# A nanobody series against a bacterial nicotinamide mononucleotide transporter

The starting design was a 122-residue nanobody modelled against a bacterial nicotinamide mononucleotide transporter. All structures and binding effects described here were computed, and none was measured.

Target sequence: MSPLRRLNALVERNIRAVEMTGVLMRIFSFSLVSWLGPESPFLFVWAFNTVDAVLLSWCAILKKDWAYTLLNVFWIGVGVVGVLRAAEVGSH

Starting design: DVQLVESGGGLVQPGGSLRLSCAASGFTPNFNAMGWFRQAPGKEREFIGAIELYNDDTFYAVSVKGRFTISRDNSKNTLYLQMNSLRPEDTAVYYCAAAENPSDDPWVYNYWGQGTLVTVSS

Structure prediction before any mutation:
């Protein structure tokens, strides 16, 4: 069994825990923005959001929930753009 | 903990039929799939079929499609495997399993029964 196939089976076996992890990460990252406003650590926030979007996309694909898959794949893009923008601002 | 108990195995002639049962008991499980696997001596466990509990969608291995039917009784928390047109190569120990998501990969299944022997022979 290839390493990728083993990893995919492990995620599928524990799909509830993986999905909850992604949800909690998203709740945490958005809560930071809501509480801290303009002073939010946006590099961290968007990095966290990218990871949670990857986890939720993975779970959505395994569950064959295509609306949920589309939403979270879009959020991966949003998160990557967010990281890049935050990193550029911080380089000054 | 969830306990799965298979029953209904036995000796049957080629071309015959047999219905296996899998009773789920114990703590109310938080799973969404039940499935059947079989293991012949010296071979790895082979996927037979599964049912998604949320919507009753069924999935079958190509080797048994059209001959085997999975069903369940929601009121009794029982899974059935109706096996028709049995062949000597169907001889194996049949296992019931449960998981959070339906899959043909036995590694995905969290809970397993003890197995019931089915012998197809003259």
């Amino acid at each position: 069994m290839s390493p990728l196939r083993r990893l995919n089976a492990l995620v599928e076996r524990n799909i509830r825990a993986v999905e909850m992890t992604g949800v909690l990460m998203r709740i945490f990252s958005f809560s930071l923005v809501s509480w801290l406003g303009p002073e939010s650590p946006f590099l961290f926030v968007w990095a966290f959001n990218t990871v949670d979007a990857v986890l939720l996309s993975w779970c959505a694909i395994l569950k064959k929930d295509w609306a949920y898959t589309l939403l979270n794949v879009f959020w991966i893009g949003v998160g990557v753009v967010g990281v890049l923008r935050a990193a550029e601002v911080g380089s000054h | 903990d969830v306990q799965l108990v298979e029953s209904g195995g036995g000796l049957v002639q080629p071309g015959g039929s047999l219905r296996l049962s899998c009773a789920a008991s114990g703590f109310t499980p938080n799973f969404n799939a039940m499935g059947w696997f079989r293991q012949a001596p010296g071979k790895e466990r082979e996927f037979i079929g599964a049912i998604e509990l949320y919507n009753d969608d069924t999935f079958y291995a190509v080797s048994v499609k059209g001959r085997f039917t999975i069903s369940r009784d929601n009121s009794k928390n029982t899974l059935y495997l109706q096996m028709n047109s049995l062949r000597p190569e169907d001889t194996a120990v049949y296992y019931c399993a449960a998981a959070e998501n339906p899959s043909d990969d036995p590694w995905v299944y969290n809970y397993w029964g003890q197995g019931t022997l089915v012998t197809v022979s003259s």

Residues are numbered sequentially along each chain, without an antibody numbering scheme.

The nanobody sat against helical residues near the target's amino terminus, mainly through CDR3. In that loop, Glu100 hydrogen-bonded to the backbone of target Ile15 and Arg16, while Asn101 bridged target Glu12, Ile15 and Leu62. Binder Val108 rested on target Ala9 and Glu12, and the backbones of its neighbours, Trp107 and Tyr109, hydrogen-bonded to target Arg13. From CDR1, Asn30 reached target Arg16.

Each candidate was made from, and compared with, the best design so far, called the baseline.

## S103T

With S103T adopted, the target was predicted to be held more tightly. In CDR3, serine and threonine alike only grazed target Glu12, so the contacts did not explain the gain. Threonine's branched side chain may have restricted the loop's motion. The mutation entered the baseline.

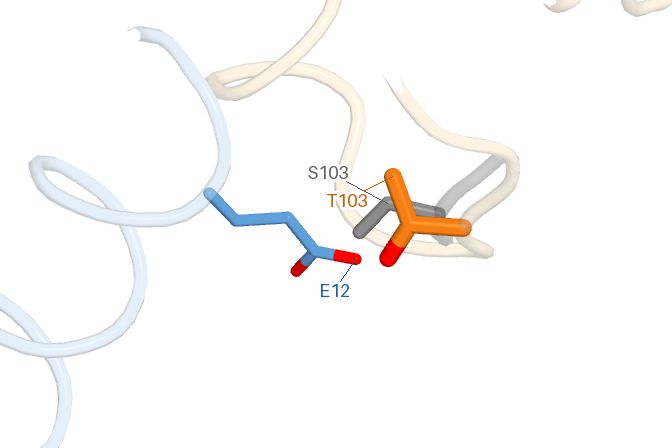
S103T beside target Glu12, with the old side chain in gray, the new one in orange and the target in blue. Only one of the repeated predictions is pictured each time, with dashes for its possible hydrogen bonds; the description keeps to bonds found in a majority of the models.

## W107M

For W107M, the predicted outcome was a large loss of affinity. In CDR3, Trp107 had lain against target Ala9 while its backbone bonded to target Arg13. The methionine candidate could not be placed reliably and was dropped. A flexible chain probably supported this part of the loop less well than the broad, rigid indole.

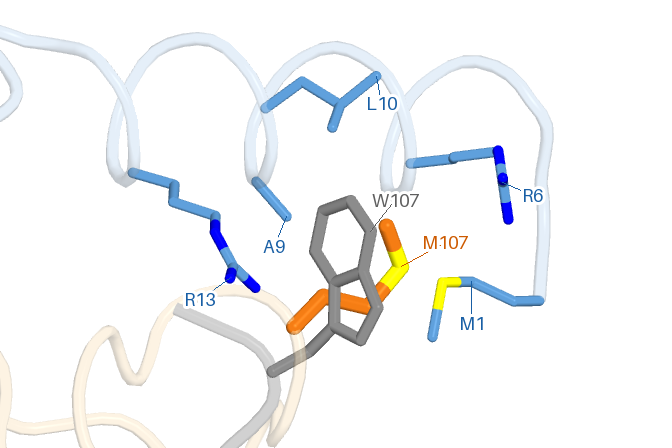
W107M with target Met1, Arg6, Ala9, Leu10 and Arg13.

## N32E+N101M+V108Y

Computed affinity for N32E+N101M+V108Y fell far below the baseline, which stood. Asn32 in CDR1 had only brushed target Arg16, but in CDR3, Asn101 had hydrogen-bonded to target Glu12 and the Leu62 backbone, and Val108 had fitted against target Ala9, Glu12 and Arg13. No dependable complex emerged. Methionine cannot reproduce an amide's hydrogen bonds, and tyrosine may have crowded the helix, but neither effect was isolated.

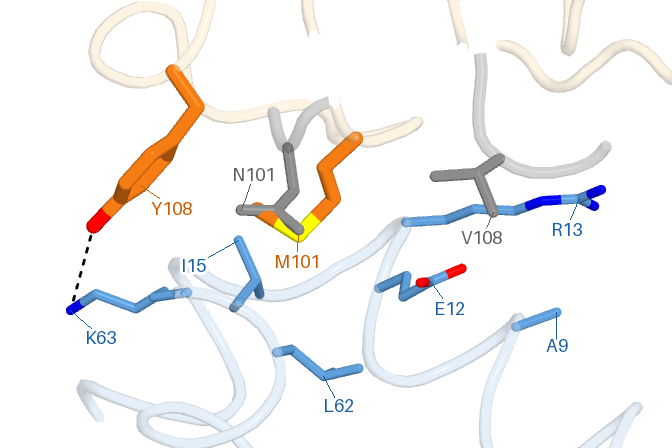
N101M and V108Y among target Ala9, Glu12, Arg13, Ile15 and Leu62.

## N30G+Y109F

Relative to the baseline, N30G+Y109F made the modelled interaction far weaker. Asn30 in CDR1 had leaned on target Arg16 and bonded to it through the binder's backbone, whereas Tyr109 in CDR3 had only skimmed target Arg13 in this baseline. The candidate had no trustworthy placement and was discarded. Glycine's flexibility and missing side chain, or the loss of tyrosine's hydroxyl, could have been responsible.

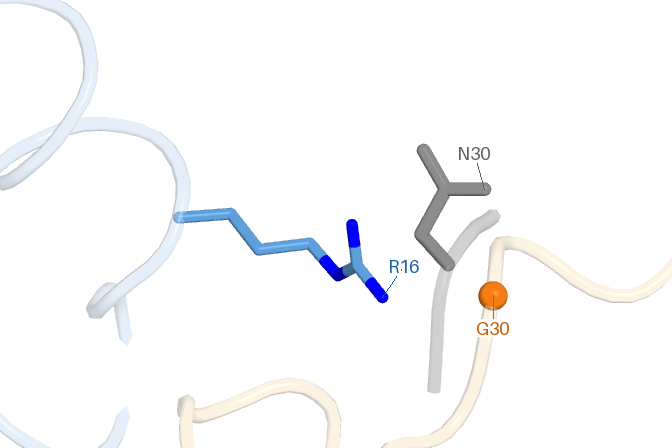
N30G beside target Arg16, overlaid on the earlier design's pose.

## N101Y+P102R

With N101Y+P102R in CDR3, the nanobody was expected to bind much worse. Tyrosine replaced the compact amide linking target Glu12 and Leu62, and arginine replaced a proline in marginal contact with Glu12. The new contacts could not be established. Crowding at binder position 101 or a loosened loop were plausible causes, and neither mutation was kept.

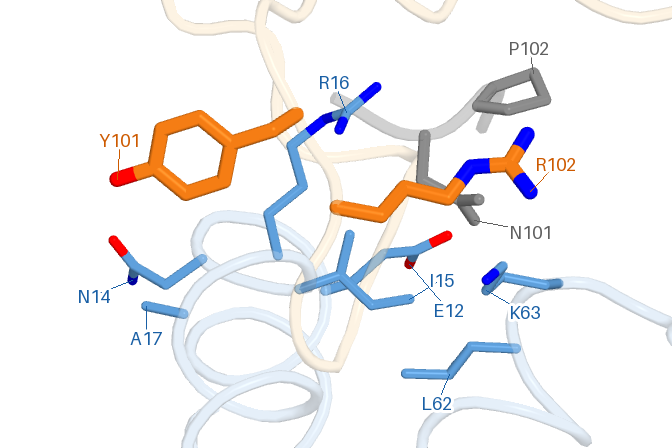
N101Y+P102R superimposed on the earlier pose, near target Glu12, Ile15, Arg16, Leu62 and Lys63.

## Y109D

When Y109D was introduced, predicted binding weakened sharply. Tyr109 had made little contact with target Arg13, yet aspartate left no credible bound arrangement, despite offering an opposite charge. Direct contacts did not account for so large an effect; the ring may have supported CDR3 itself. Tyrosine stayed.

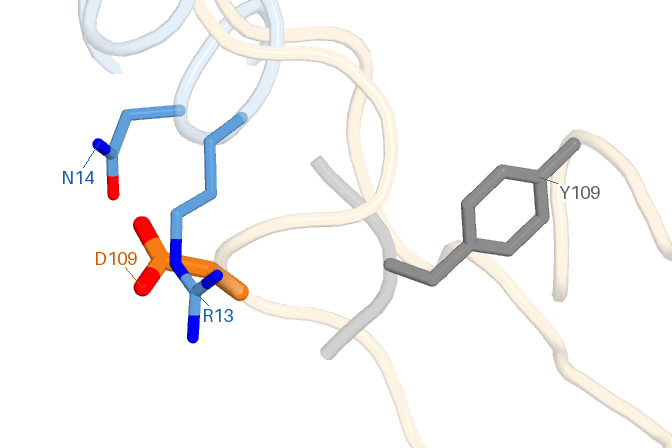
Y109D laid over the earlier pose, with target Arg13 and Asn14.

## P102K+V108W

A nanobody adopting P102K+V108W was predicted to hold the target far more weakly. Within CDR3, Pro102 had grazed target Glu12, and Val108 had nestled against target Ala9, Glu12 and Arg13. The candidate's position was uncertain, and it was set aside. As with tyrosine earlier, a large ring may not have fitted in valine's place, although both came with other mutations.

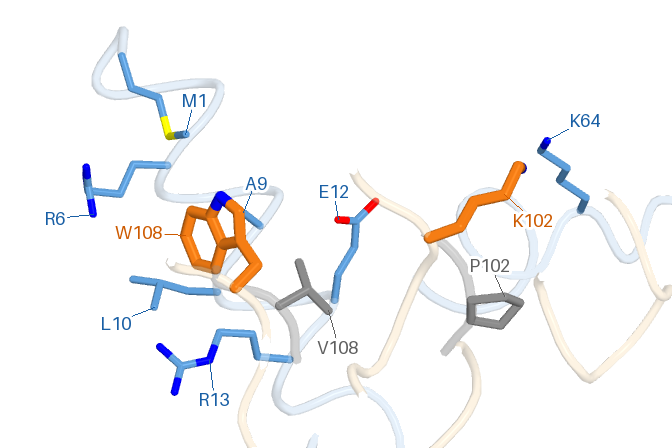
P102K+V108W with target residues including Arg6, Ala9, Glu12, Arg13 and Lys64.

## T103H

The predicted outcome of T103H was a severe loss of affinity. Thr103 in CDR3 had only lightly touched target Glu12, and histidine gave no reliable complex to compare. Since serine and threonine had both been accommodated, the position probably needed a small side chain, perhaps one bearing a hydroxyl. Threonine was retained.

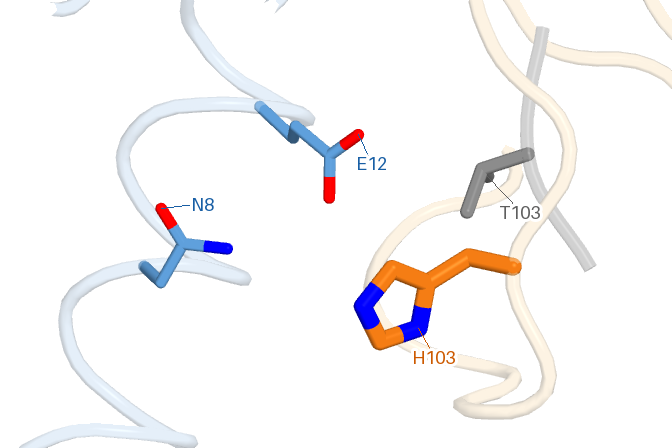
T103H near target Asn8 and Glu12.

## N101E+D105S+N110T

The modelled affinity of N101E+D105S+N110T showed a steep decline from the baseline. Among these CDR3 residues, Asp105 and Asn110 had merely brushed target Ala9 and Arg13, respectively, while Asn101 had bonded to target Glu12 and Leu62. No convincing binding geometry remained. Glutamate at position 101 may have repelled target Glu12, though its share could not be separated. None was carried forward.

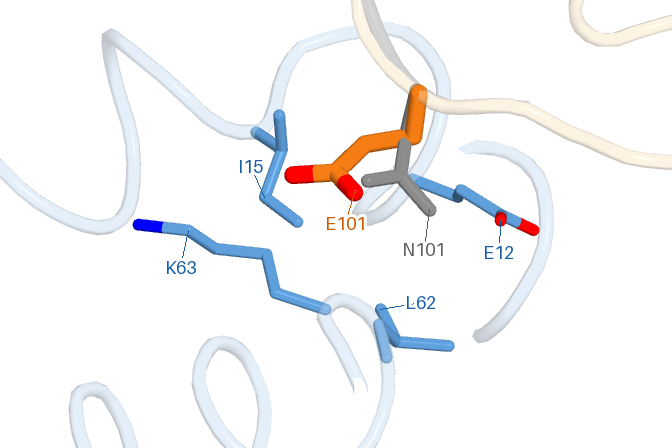
N101E placed on the earlier pose, among target Glu12, Ile15, Leu62 and Lys63.

## N101I+W107G

Compared with the baseline, N101I+W107G made the predicted interaction much weaker. Isoleucine removed the amide that had bonded to target Glu12 and Leu62, and glycine removed the ring that had covered target Ala9. Either loss might have unseated CDR3. The candidate could not be positioned with confidence and was rejected.

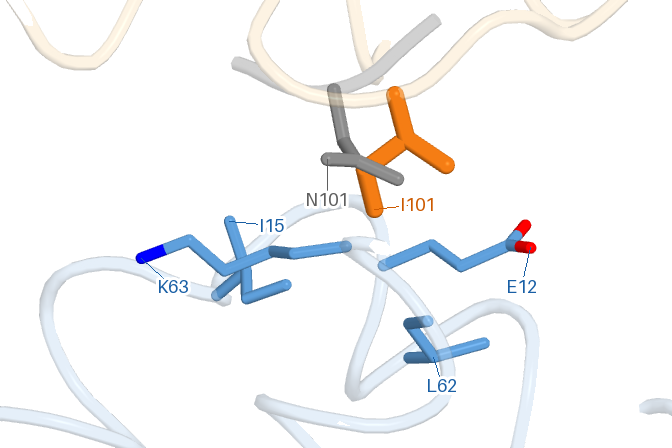
N101I with target Glu12, Ile15, Leu62 and Lys63.

## E100D

With E100D in place, the nanobody was expected to bind about equally well. Aspartate in CDR3 still lay against target Arg16 but lacked glutamate's hydrogen bonds to the Ile15 and Arg16 backbone, presumably because it is one methylene shorter. An acid near the arginine may have mattered more than those particular bonds. The baseline kept Glu100.

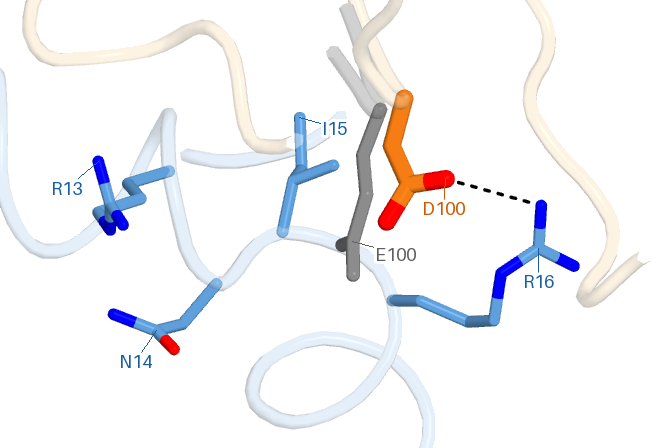
E100D beside target Arg13, Asn14, Ile15 and Arg16.

## E100D+W107E

On introduction of E100D+W107E, computed binding weakened. Binder Asp100 again lacked the bonds to the target backbone. Binder Glu107 kept the backbone bond to target Arg13 and formed a salt bridge with target Arg6, but tryptophan's contact with Ala9 disappeared. Binder Asn101 also lost its packing against target Ile15.

Because E100D alone had been neutral, W107E was the likelier cause, at least in this pairing. The salt bridge apparently did not repay the lost packing, and the baseline stood.

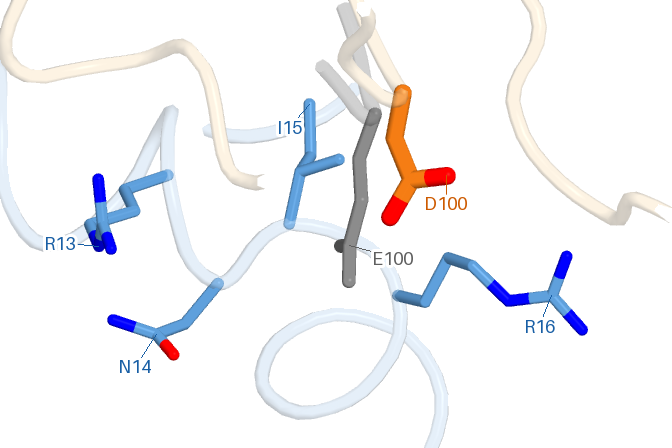
The E100D mutation of this pair, with target Arg13 through Arg16.

## P29T+P102L+N110K

With P29T+P102L+N110K adopted, the predicted grip on the target tightened. In CDR3, Asn110 had scarcely reached target Arg13, whereas Lys110 lay along it and hydrogen-bonded to target Asn14. Thr29 in CDR1 brushed target Arg16, where proline had made no steady contact, and Leu102 in CDR3 grazed target Glu12 as proline had.

Lysine's long chain and terminal donor offered the clearest explanation, although its contribution was not isolated. All three mutations joined S103T in the baseline.

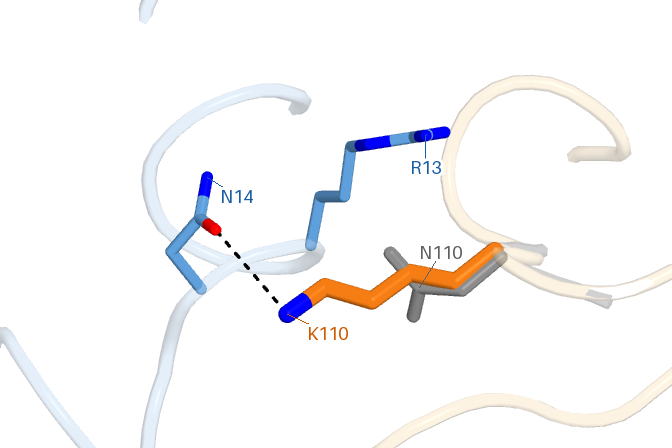
N110K with target Arg13 and Asn14.

## N30W

For N30W, the prediction was essentially unchanged affinity. Asn30 in CDR1 had packed against target Arg16 and hydrogen-bonded to it. Tryptophan also packed there, making a hydrogen bond through its backbone. Aromatic rings can pair well with arginine, but here the larger surface seemed only to replace what asparagine supplied. Asn30 remained.

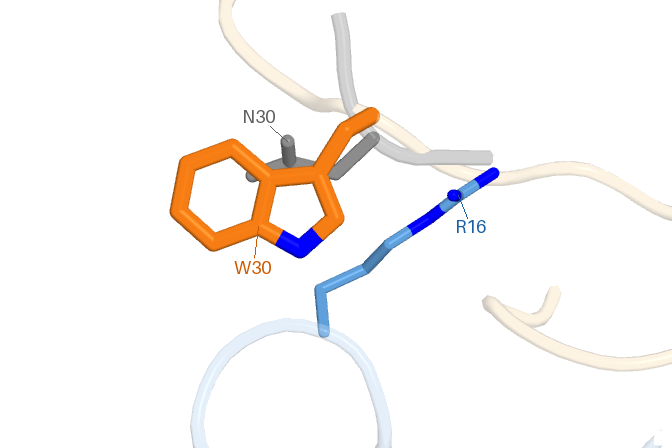
N30W beside target Arg16.

## V108I+K110D

Predicted affinity for V108I+K110D dropped far below the baseline. In CDR3, Val108 had contacted target Ala9, Glu12 and Arg13, and Lys110 had engaged target Arg13 and Asn14. The candidate yielded no secure placement and was dropped. Aspartate lacks lysine's reach and donor group, while even isoleucine's extra carbon may have crowded the helix; either could have contributed.

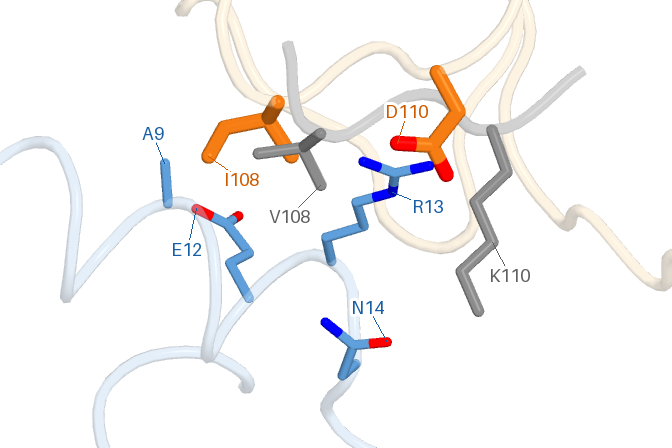
V108I+K110D among target Ala9, Glu12, Arg13 and Asn14.

## F31I+L102P

Relative to the baseline, F31I+L102P strengthened the modelled interaction. Neither phenylalanine nor isoleucine at CDR1 position 31 touched the target steadily, and the restored Pro102 in CDR3, like leucine, only skimmed target Glu12. Elsewhere, binder Thr103 settled against Glu12, while binder Trp107 lost its packing with target Ala9. The benefit was probably indirect, through loop shape, and could not be assigned to either mutation. Both were kept.

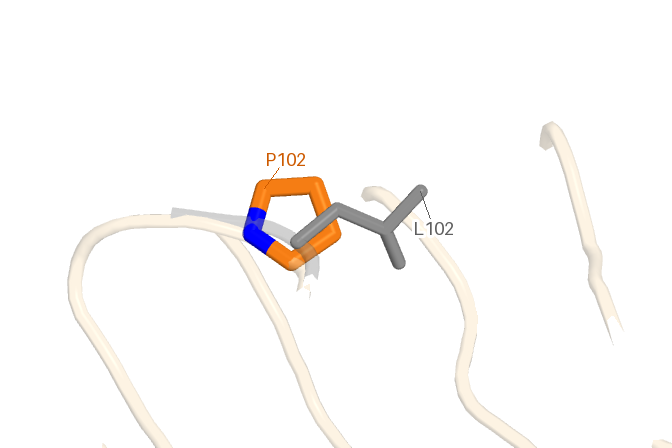
L102P, with no target residue close enough to be drawn.

## The resulting design and the target's preferences

The best design carried P29T+F31I+S103T+N110K. It was predicted to bind far better than the start, with moderate confidence in the modelled interface.

Final design: DVQLVESGGGLVQPGGSLRLSCAASGFTTNINAMGWFRQAPGKEREFIGAIELYNDDTFYAVSVKGRFTISRDNSKNTLYLQMNSLRPEDTAVYYCAAAENPTDDPWVYKYWGQGTLVTVSS

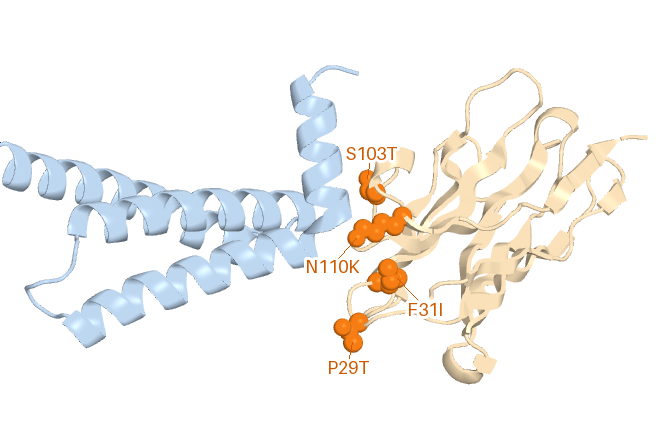
The whole final complex, with the target in pale blue, the binder in pale orange and side chains differing from the start as orange spheres.

The predictions favored an interface carried by CDR3. Its polar contacts came from an acid at position 100 beside target Arg16, a compact amide at 101 bridging target Glu12 and Leu62, and lysine at 110 reaching target Arg13 and Asn14. Nonpolar packing came from valine at 108 against target Ala9 and Glu12, and tryptophan at 107, which finally rested on target Met1 and Arg6. The backbones of binder Trp107 and Tyr109 held target Arg13. Threonine was preferred at binder position 103, while CDR1 position 30 accepted asparagine or tryptophan against target Arg16.

In the binder, the predictions argued most directly against methionine at 107, histidine at 103 and aspartate at 109. Less certainly, because the mutations came in groups, they disfavored replacing Asn101 or enlarging Val108. Every candidate that added an acid near target Arg6 or Arg13 fared worse, suggesting that this site favored close fit and a well-supported loop over simple charge pairing.